Biochemist: The target is a bacterial toxin of the BrnT family, and the binder is an antibody Fv.

Target sequence: MADFQNDEGHLEFTWDPNKATSNESKHGVSFEEASTVFRDPLARIFDNEIHSIEEPREIIIGHSTRNRLLLVCFTERGNKPHIFSARPATRRERQDYERHTWL

Starting design: VH: QVQLVQSGAEVKKPGSSVKVSCKASGYTSVFVIFSWVRQAPGQGLEYLGYIFPLTNFANYNDKFKGRVTITADKSTSTAYMELSSLRSEDTAVYYCARSNFLLLEGPLEVWGQGTMVTVSS VL: DVVMTQSPLSLPVTLGQPASISCRSSQSLLAIFGENMLYWFQQRPGQSPRRLIYKASNRASGVPDRFSGSGSGTDFTLKISRVEAEDVGVYYCMQDVQKQDTFGQGTKLEIK

The two are predicted to dock like this:
């Protein structure tokens, strides 16, 4: 079962395909790339409850496997991250991230 | 319900190594982080480092660079901390702690019972 | 390195009275979205530490509401509104900037 493999580091994600298409058009970031941020051990997670009163939304900031610093909006659904949006970090956001990250 | 059970107390001679284990039960998330913290008798808490088993990435406190190694075995949900070239000042209780990377609450959520390591001639 | 400084280091308190512990960091702990990467831990005699407060002001699960955290940037405070006998122990602040955690020296709370 692909969505229950935790011994090889396999991750399963969900998203709305229409949101994925529009996000890539708008921000130049695929949700496939966005999902790779969840493997960044230096990523930070923040609360973003302003976006939804029905589901808590969180923001993870970290690097994709393409070495881009991304902000990914997500929530946990059934032990899987559900991605709502993703975009590159602004210059201010990168400066703040670098102040709080050491490598 | 996550519980952490550490290996038993050890008495070691200077110059040797010690490896302490920390077995997690009750949770199977791939987003686990295992951290190690020590406390010398009568002293405060001192961070050693952590491992992110998903990517096998480990990070260490620079004070211990070259002497500490942190590893994990995902098949047994067990983390390990090995400290080499032991000195008497390494006598301490060694704690493991864990957190879930996806949770907002941050590091050091759950702590093990501690493992006393005594370094004496 | 981010240096964490606690005061006082020893805090004798009368049962039922308030207690206040200060923690200062050498660098701002304020991250984006207004969150401070500051944590408080309690270590009762003979026990492992337990987390009390995360991100400066949020009580961890199971922590009584007599405990509260406040502050931002470089100055933080842990308050106990009415000290109980079970509150005896050592309290530590900790920063989690750059995932290189550092702790304050600890504050030993004792009942007079």
């Amino acid at each position: 079962m692909a969505d229950f493999q935790n011994d090889e580091g396999h991750l399963e994600f969900t998203w709305d395909p229409n949101k994925a298409t529009s996000n890539e058009s708008k921000h130049g970031v695929s949700f496939e790339e966005a999902s790779t941020v969840f493997r960044d051990p230096l990523a930070r997670i923040f609360d973003n409850e302003i976006h939804s009163i029905e589901e808590p939304r969180e923001i993870i900031i970290g690097h994709s496997t393409r070495n881009r610093l991304l902000l990914v909006c997500f929530t946990e659904r059934g032990n899987k991250p559900h991605i709502f949006s993703a975009r590159p970090a602004t210059r201010r956001e990168r400066q703040d991230y670098e102040r709080h990250t050491w490598l | 319900q996550v519980q952490l059970v550490q290996s038993g107390a050890e008495v070691k001679k200077p110059g040797s190594s010690v490896k302490v284990s920390c077995k997690a039960s009750g949770y199977t998330s791939v987003f686990v982080i295992f951290s190690w913290v020590r406390q010398a008798p009568g002293q405060g808490l001192e961070y050693l480092g952590y491992i992110f088993p998903l990517t096998n990435f480990a990070n260490y406190n620079d004070k211990f660079k070259g002497r500490v190694t942190i590893t994990a075995d995902k098949s047994t949900s067990t983390a390990y901390m090995e400290l080499s070239s032991l000195r008497s000042e390494d006598t301490a209780v060694y704690y493991c702690a864990r957190s879930n990377f996806l949770l907002l609450e941050g590091p050091l959520e759950v702590w093990g019972q501690g493992t006393m390591v005594t370094v004496s001639s | 390195d981010v240096v964490m400084t606690q005061s006082p280091l020893s805090l004798p308190v009368t049962l039922g009275q308030p207690a206040s512990i200060s923690c200062r960091s050498s660098q701002s702990l304020l991250a984006i979205f207004g969150e401070n990467m500051l944590y408080w831990f309690q270590q009762r005699p003979g026990q492992s530490p337990r987390r009390l407060i995360y991100k400066a002001s949020n009580r961890a699960s199971g922590v009584p509401d007599r405990f509260s955290g406040s502050g931002s940037g470089t100055d933080f405070t842990l308050k106990i509104s009415r000290v109980e006998a079970e509150d005896v122990g050592v309290y530590y602040c900790m920063q989690d900037v750059q995932k290189q955690d550092t702790f304050g020296q600890g504050t030993k709370l004792e009942i007079k």

What is the site like?

Structural biologist: It spans strands, loops and helices, mixing hydrophobic residues such as Phe38, Pro41 and Phe46 with charged ones such as Arg44 and Asp47. Numbering runs sequentially along each chain, antibody included. Every structure and binding outcome here is computed, not measured.

Biochemist: What happens with light-chain Asp96 to Glu and Val97 to Asp, in CDR-L3?

Structural biologist: The variant ties with the start in silico and is set aside. Glu96 loses the aspartate's salt bridge and backbone hydrogen bond to target Arg44, while Asp97 only grazes target His100, where valine packs.

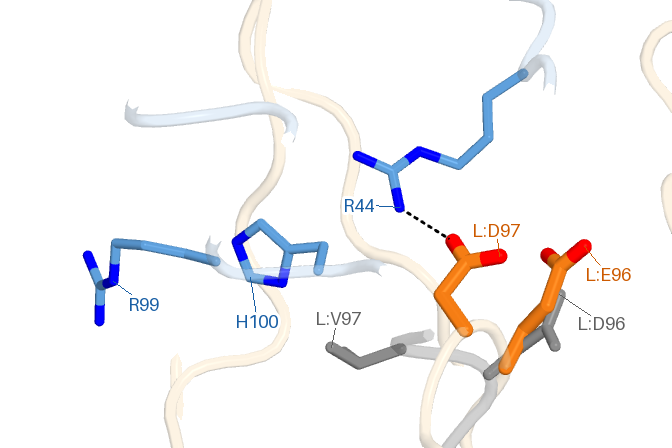
Light-chain Asp96 to Glu and Val97 to Asp, with old side chains gray, new ones orange, and target Arg44, Arg99 and His100 blue. Each close-up shows one of several predicted models, with close polar atoms joined by dashes; only those that persist from model to model count as bonds in the text.

Biochemist: And heavy-chain Val30 to Leu, in CDR-H1?

Structural biologist: Predicted binding is about the same, so valine stays. Leucine keeps target Leu11 and reaches Gly9, but heavy-chain Leu54 leaves target Arg39.

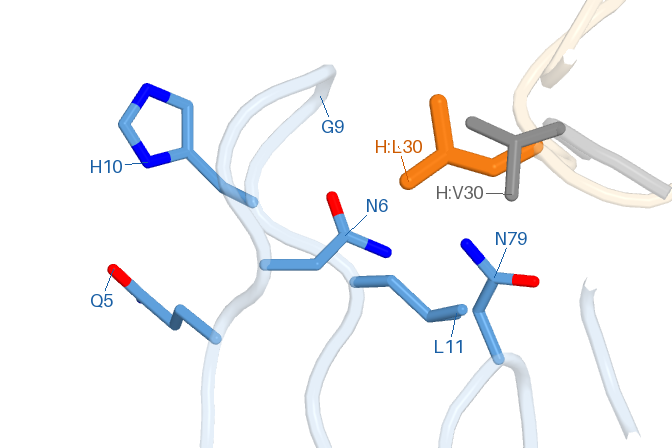
Heavy-chain Val30 to Leu, near target Gly9 and Leu11.

Biochemist: What about heavy-chain Tyr50 to Ser and Phe52 to Lys, in CDR-H2?

Structural biologist: That greatly underperforms the start in silico. Originally, Phe52 rests against target Arg39 and Pro41, and Tyr50 brushes target Pro41 and Leu42. The variant cannot be placed reliably, so blaming the lost aromatic surface is an inference.

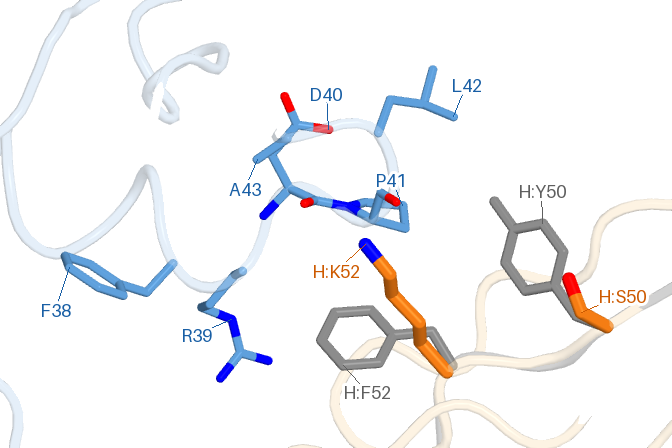
Heavy-chain Tyr50 to Ser and Phe52 to Lys, overlaid on the earlier pose near target Arg39, Pro41 and Leu42.

Biochemist: Heavy-chain Tyr50 to His with light-chain Lys99 to Gln?

Structural biologist: It is predicted to bind far worse, again without a trustworthy pose. The original CDR-L3 lysine hydrogen-bonds to the target backbone at Pro41 and Ala43 and lies against Leu42 and Arg44, but either mutation could be responsible.

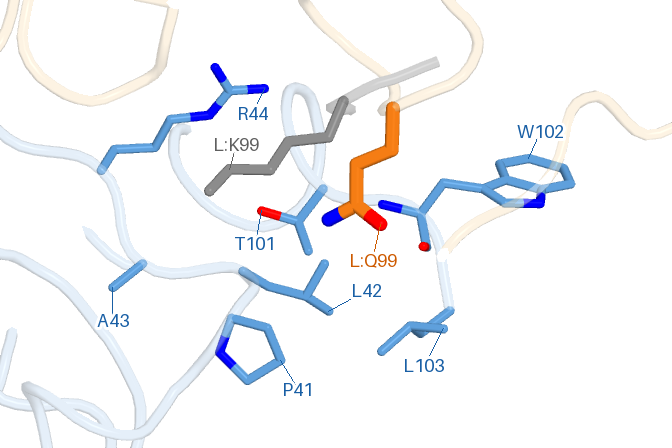
Light-chain Lys99 to Gln, overlaid on the earlier pose near target Pro41, Ala43 and Arg44.

Biochemist: How does heavy-chain Thr28 to Val with light-chain Asp96 to Ser fare?

Structural biologist: It underperforms the start in silico, and its placement is uncertain. Thr28 has no consistent target contact, so I suspect the loss of the aspartate's salt bridge to target Arg44, though that mutation is not isolated.

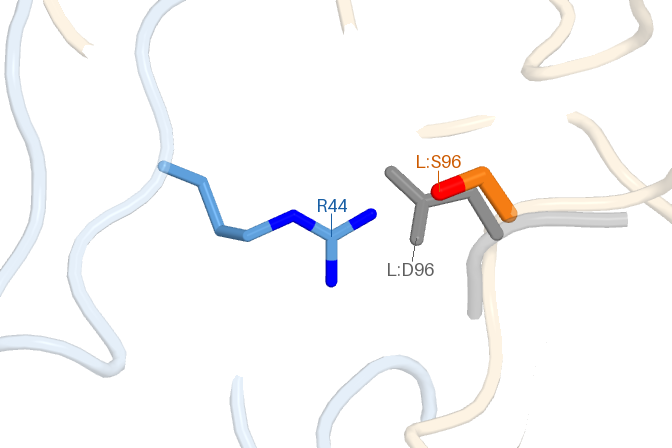
Light-chain Asp96 to Ser, beside target Arg44.

Biochemist: And light-chain Lys99 to Ala?

Structural biologist: It comes out level with the start in silico and is not kept. Alanine gives up the lysine's contacts and merely brushes target Trp102, suggesting those contacts are dispensable.

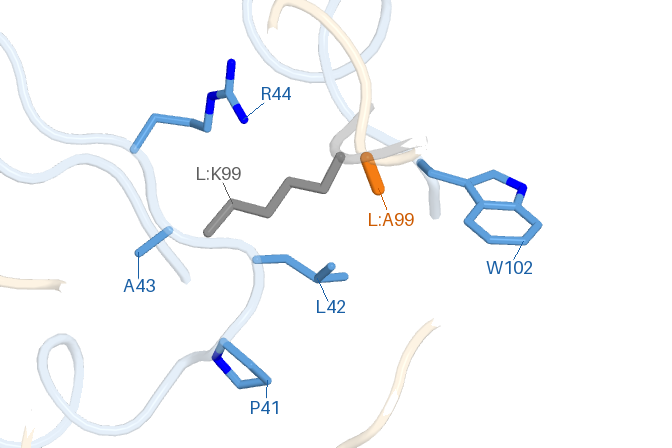
Light-chain Lys99 to Ala, with target Pro41, Arg44 and Trp102.

Biochemist: Heavy-chain Phe57 to Tyr with light-chain Lys99 to Ile?

Structural biologist: Predicted binding hardly changes, so the start stands. In CDR-H2, tyrosine covers target Pro41 and Leu42 as phenylalanine does. Isoleucine only skims target Leu42, and light-chain Lys55 loses its hydrogen bond to the backbone of target Ile45.

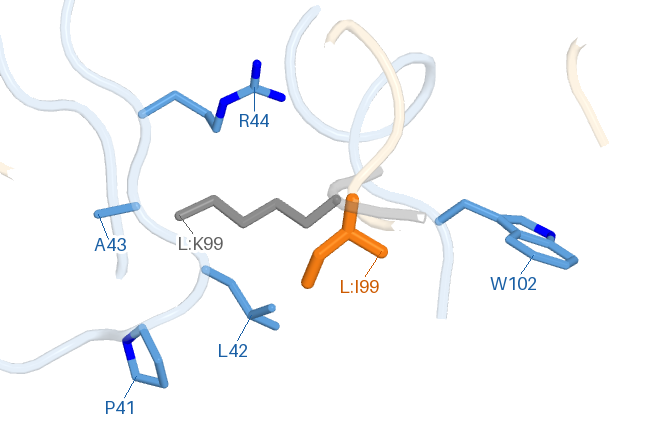
Light-chain Lys99 to Ile, with target Leu42, Arg44 and Trp102.

Biochemist: What about light-chain Lys99 to Ile alone?

Structural biologist: It outperforms the start in silico and becomes the best design so far. The lysine's contacts give way to a backbone-to-backbone hydrogen bond with target His100. Hydrogen bonds also appear from heavy-chain Tyr50 to target Pro41, and from light-chain Ser28 and Leu30 to target Arg99. The benefit may come from how the loops settle.

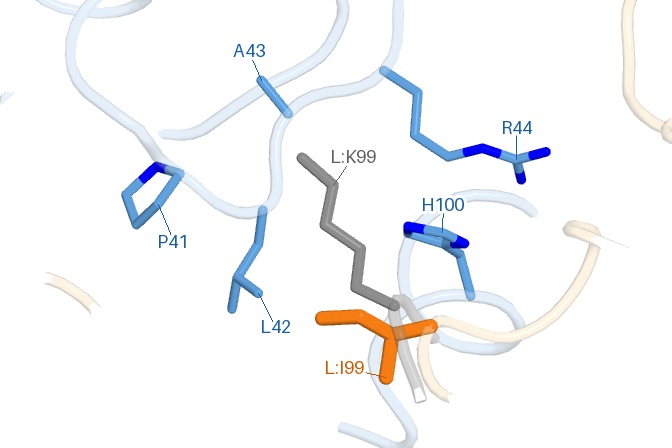
Light-chain Lys99 to Ile, with target Pro41, Arg44 and His100.

Biochemist: On that background, heavy-chain Leu102 to Phe, in CDR-H3?

Structural biologist: The variant is predicted to bind worse. Leucine fits against target Phe38, Phe74 and Glu76, whereas the ring keeps only Phe38. The pose shifts, and light-chain Glu35 loses target Phe46 and Asp47. The ring is probably too bulky.

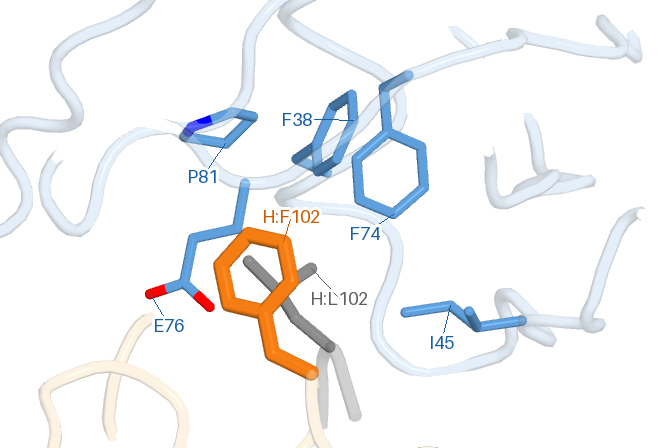
Heavy-chain Leu102 to Phe, among target Phe38, Phe74 and Glu76.

Biochemist: Light-chain Phe33 to Met, in CDR-L1?

Structural biologist: It underperforms in silico. Phenylalanine spans target Phe46, Ile59 and Leu71, but methionine reaches only Phe46. A broad ring seems to cover this hydrophobic patch better than a flexible chain.

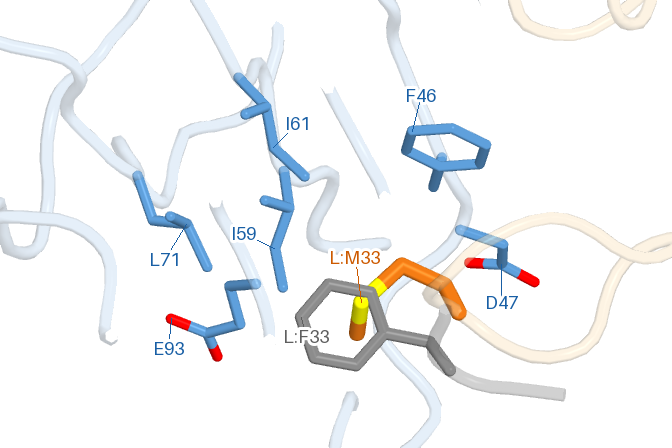
Light-chain Phe33 to Met, with target Phe46, Ile59 and Leu71.

Biochemist: And heavy-chain Phe57 to Met?

Structural biologist: Predicted binding is worse here too. Methionine retains target Pro41 but loses Leu42, and light-chain Ser28 and Leu30 lose their hydrogen bonds to target Arg99. A six-membered ring may bridge the two hydrophobic residues more neatly.

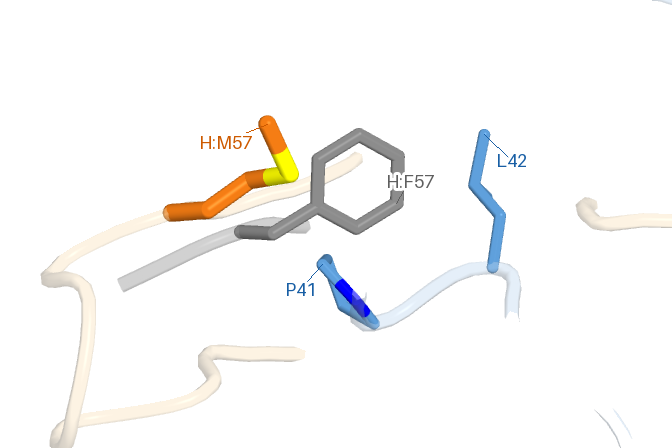
Heavy-chain Phe57 to Met, beside target Pro41 and Leu42.

Biochemist: What of heavy-chain Phe57 to Trp and Leu104 to Arg?

Structural biologist: The pair underperforms the best design so far by a wide margin in silico. Tryptophan also loses target Leu42. In CDR-H3, arginine forms salt bridges with target Asp47 and Glu58 but abandons leucine's packing against Ile45 and Phe46. The charge pairs apparently cannot compensate, though the blame cannot be divided.

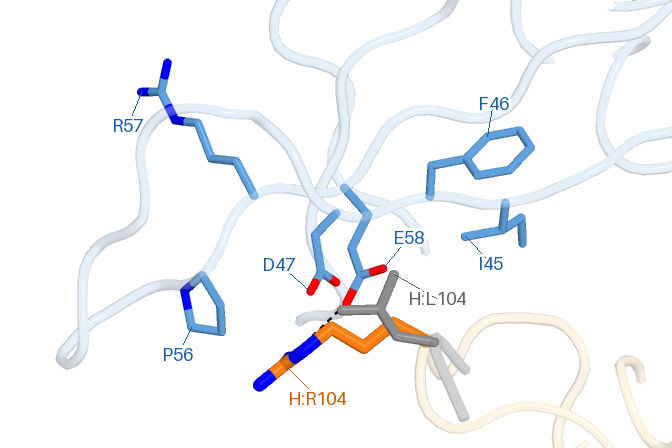
Heavy-chain Leu104 to Arg, with target Ile45, Phe46, Asp47 and Glu58.

Biochemist: Light-chain Ala31 to Tyr?

Structural biologist: It is predicted to bind worse. Alanine touches only target Phe46, while tyrosine adds Arg44, His100 and a hydrogen bond to Thr101. However, hydrogen bonds to target Pro41 and Arg99 vanish elsewhere, so the extra bulk in CDR-L1 may unsettle its surroundings.

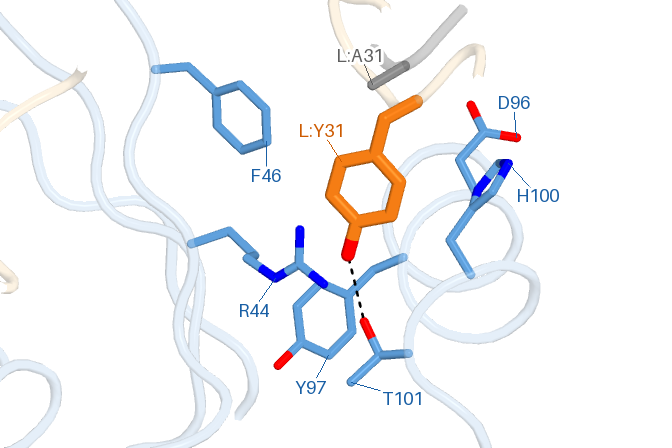
Light-chain Ala31 to Tyr, with target Arg44, Phe46, His100 and Thr101.

Biochemist: How about heavy-chain Leu104 to Ser with light-chain Ile32 to Leu?

Structural biologist: This outperforms the best design so far in silico, and both mutations carry forward. Serine keeps target Ile45 and Phe46, drops Glu58 and hydrogen-bonds to Asp47, a natural partner for a hydroxyl. Leu32 keeps packing against target Phe46, Glu93 and Asp96, but loses Arg92 and a backbone hydrogen bond to Asp96. Neither mutation can take sole credit.

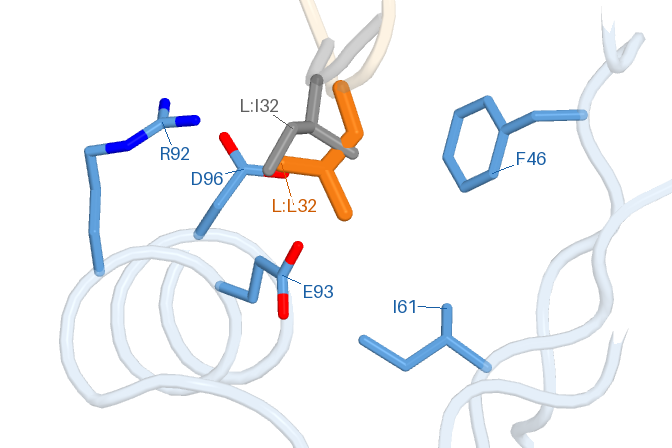
Light-chain Ile32 to Leu, with target Phe46, Arg92, Glu93 and Asp96.

Biochemist: Then heavy-chain Ser104 to Lys?

Structural biologist: It is a draw in silico, so serine stays. Lysine gains a salt bridge to target Asp47 but loses Ile45 and Phe46, while light-chain hydrogen bonds to target Arg99 and His100 return. These effects may cancel.

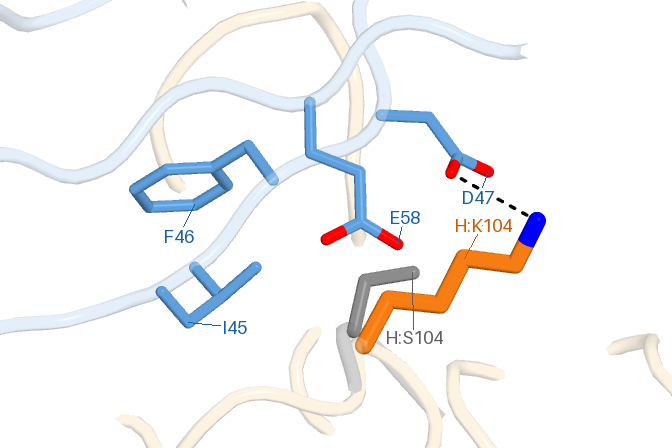
Heavy-chain Ser104 to Lys, with target Ile45, Phe46 and Asp47.

Biochemist: And light-chain Leu32 to Arg?

Structural biologist: Predicted binding is far worse. Arginine still touches target Phe46 and adds salt bridges to target Glu93 and Asp96, so the contacts do not explain it. Partly burying a charge may cost more than those bridges repay.

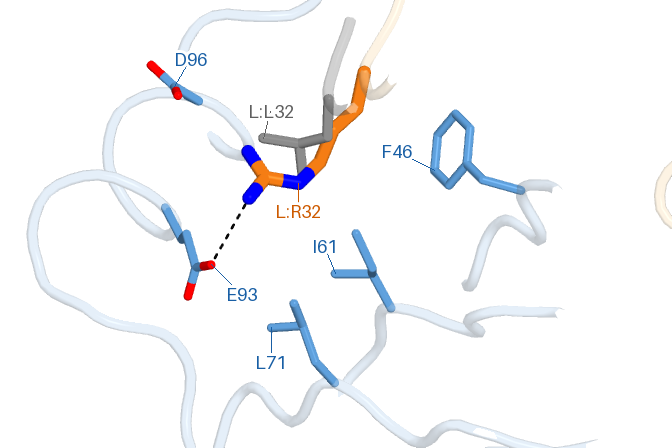
Light-chain Leu32 to Arg, with target Phe46, Glu93 and Asp96.

Biochemist: What about heavy-chain Phe57 to Tyr and Leu103 to Ser?

Structural biologist: The variant is predicted to bind better, and both mutations stay. Tyrosine preserves the contacts with target Pro41 and Leu42, and serine, like leucine, scarcely meets target Ile45. Heavy-chain Phe101 gains target Pro41, and heavy-chain Ser104 trades its hydrogen bond to target Asp47 for packing. Light-chain Glu35 no longer holds its negative charge near that aspartate, which may help. Tyrosine also appears in an earlier tie, so its own contribution is unclear.

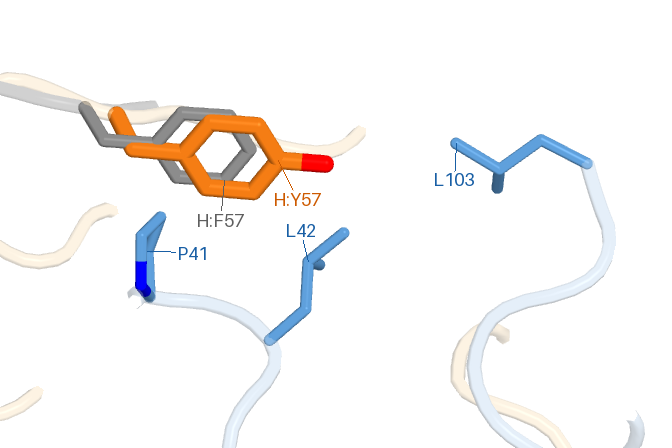
Heavy-chain Phe57 to Tyr, beside target Pro41, Leu42 and Leu103.

Biochemist: Which design is best overall?

Structural biologist: That last one, which far outperforms the start in silico and has a confidently predicted interface. It carries heavy-chain Tyr57, Ser103 and Ser104, and light-chain Leu32 and Ile99.

Final design: VH: QVQLVQSGAEVKKPGSSVKVSCKASGYTSVFVIFSWVRQAPGQGLEYLGYIFPLTNYANYNDKFKGRVTITADKSTSTAYMELSSLRSEDTAVYYCARSNFLSSEGPLEVWGQGTMVTVSS VL: DVVMTQSPLSLPVTLGQPASISCRSSQSLLALFGENMLYWFQQRPGQSPRRLIYKASNRASGVPDRFSGSGSGTDFTLKISRVEAEDVGVYYCMQDVQIQDTFGQGTKLEIK

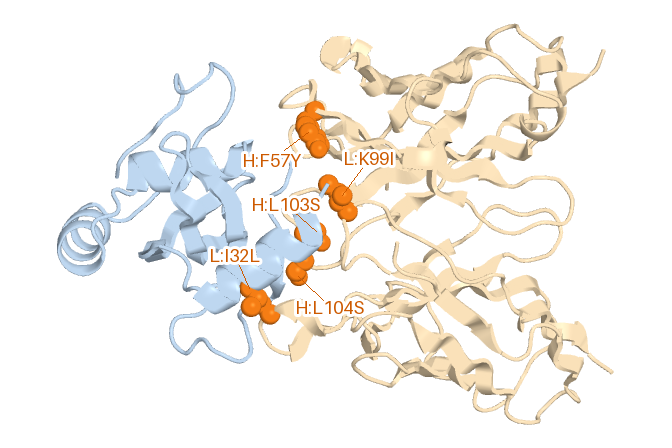
The final complex, with the target pale blue, the binder pale orange and side chains that differ from the start as orange spheres.

Biochemist: So what does this target want from a binder?

Structural biologist: The predictions favor closely fitted hydrophobic contacts. On the heavy chain, that means Leu102 against target Phe38 and Phe74, phenylalanine or tyrosine at 57 over target Pro41 and Leu42, and probably the rings of Tyr50 and Phe52. Heavy-chain 104 can be small and polar beside target Asp47.

On the light chain, they favor small Ala31, aliphatic Leu32 and aromatic Phe33 around target Phe46, with Ile99 pairing its backbone with target His100. Keeping light-chain 96 acidic looks prudent, though the evidence is indirect.

They disfavor extra bulk at light-chain 31 or heavy-chain 102, methionine in place of the contacting rings, and arginine at light-chain 32. Added salt bridges alone are a poor guide, since no variant that gains one is predicted to bind better.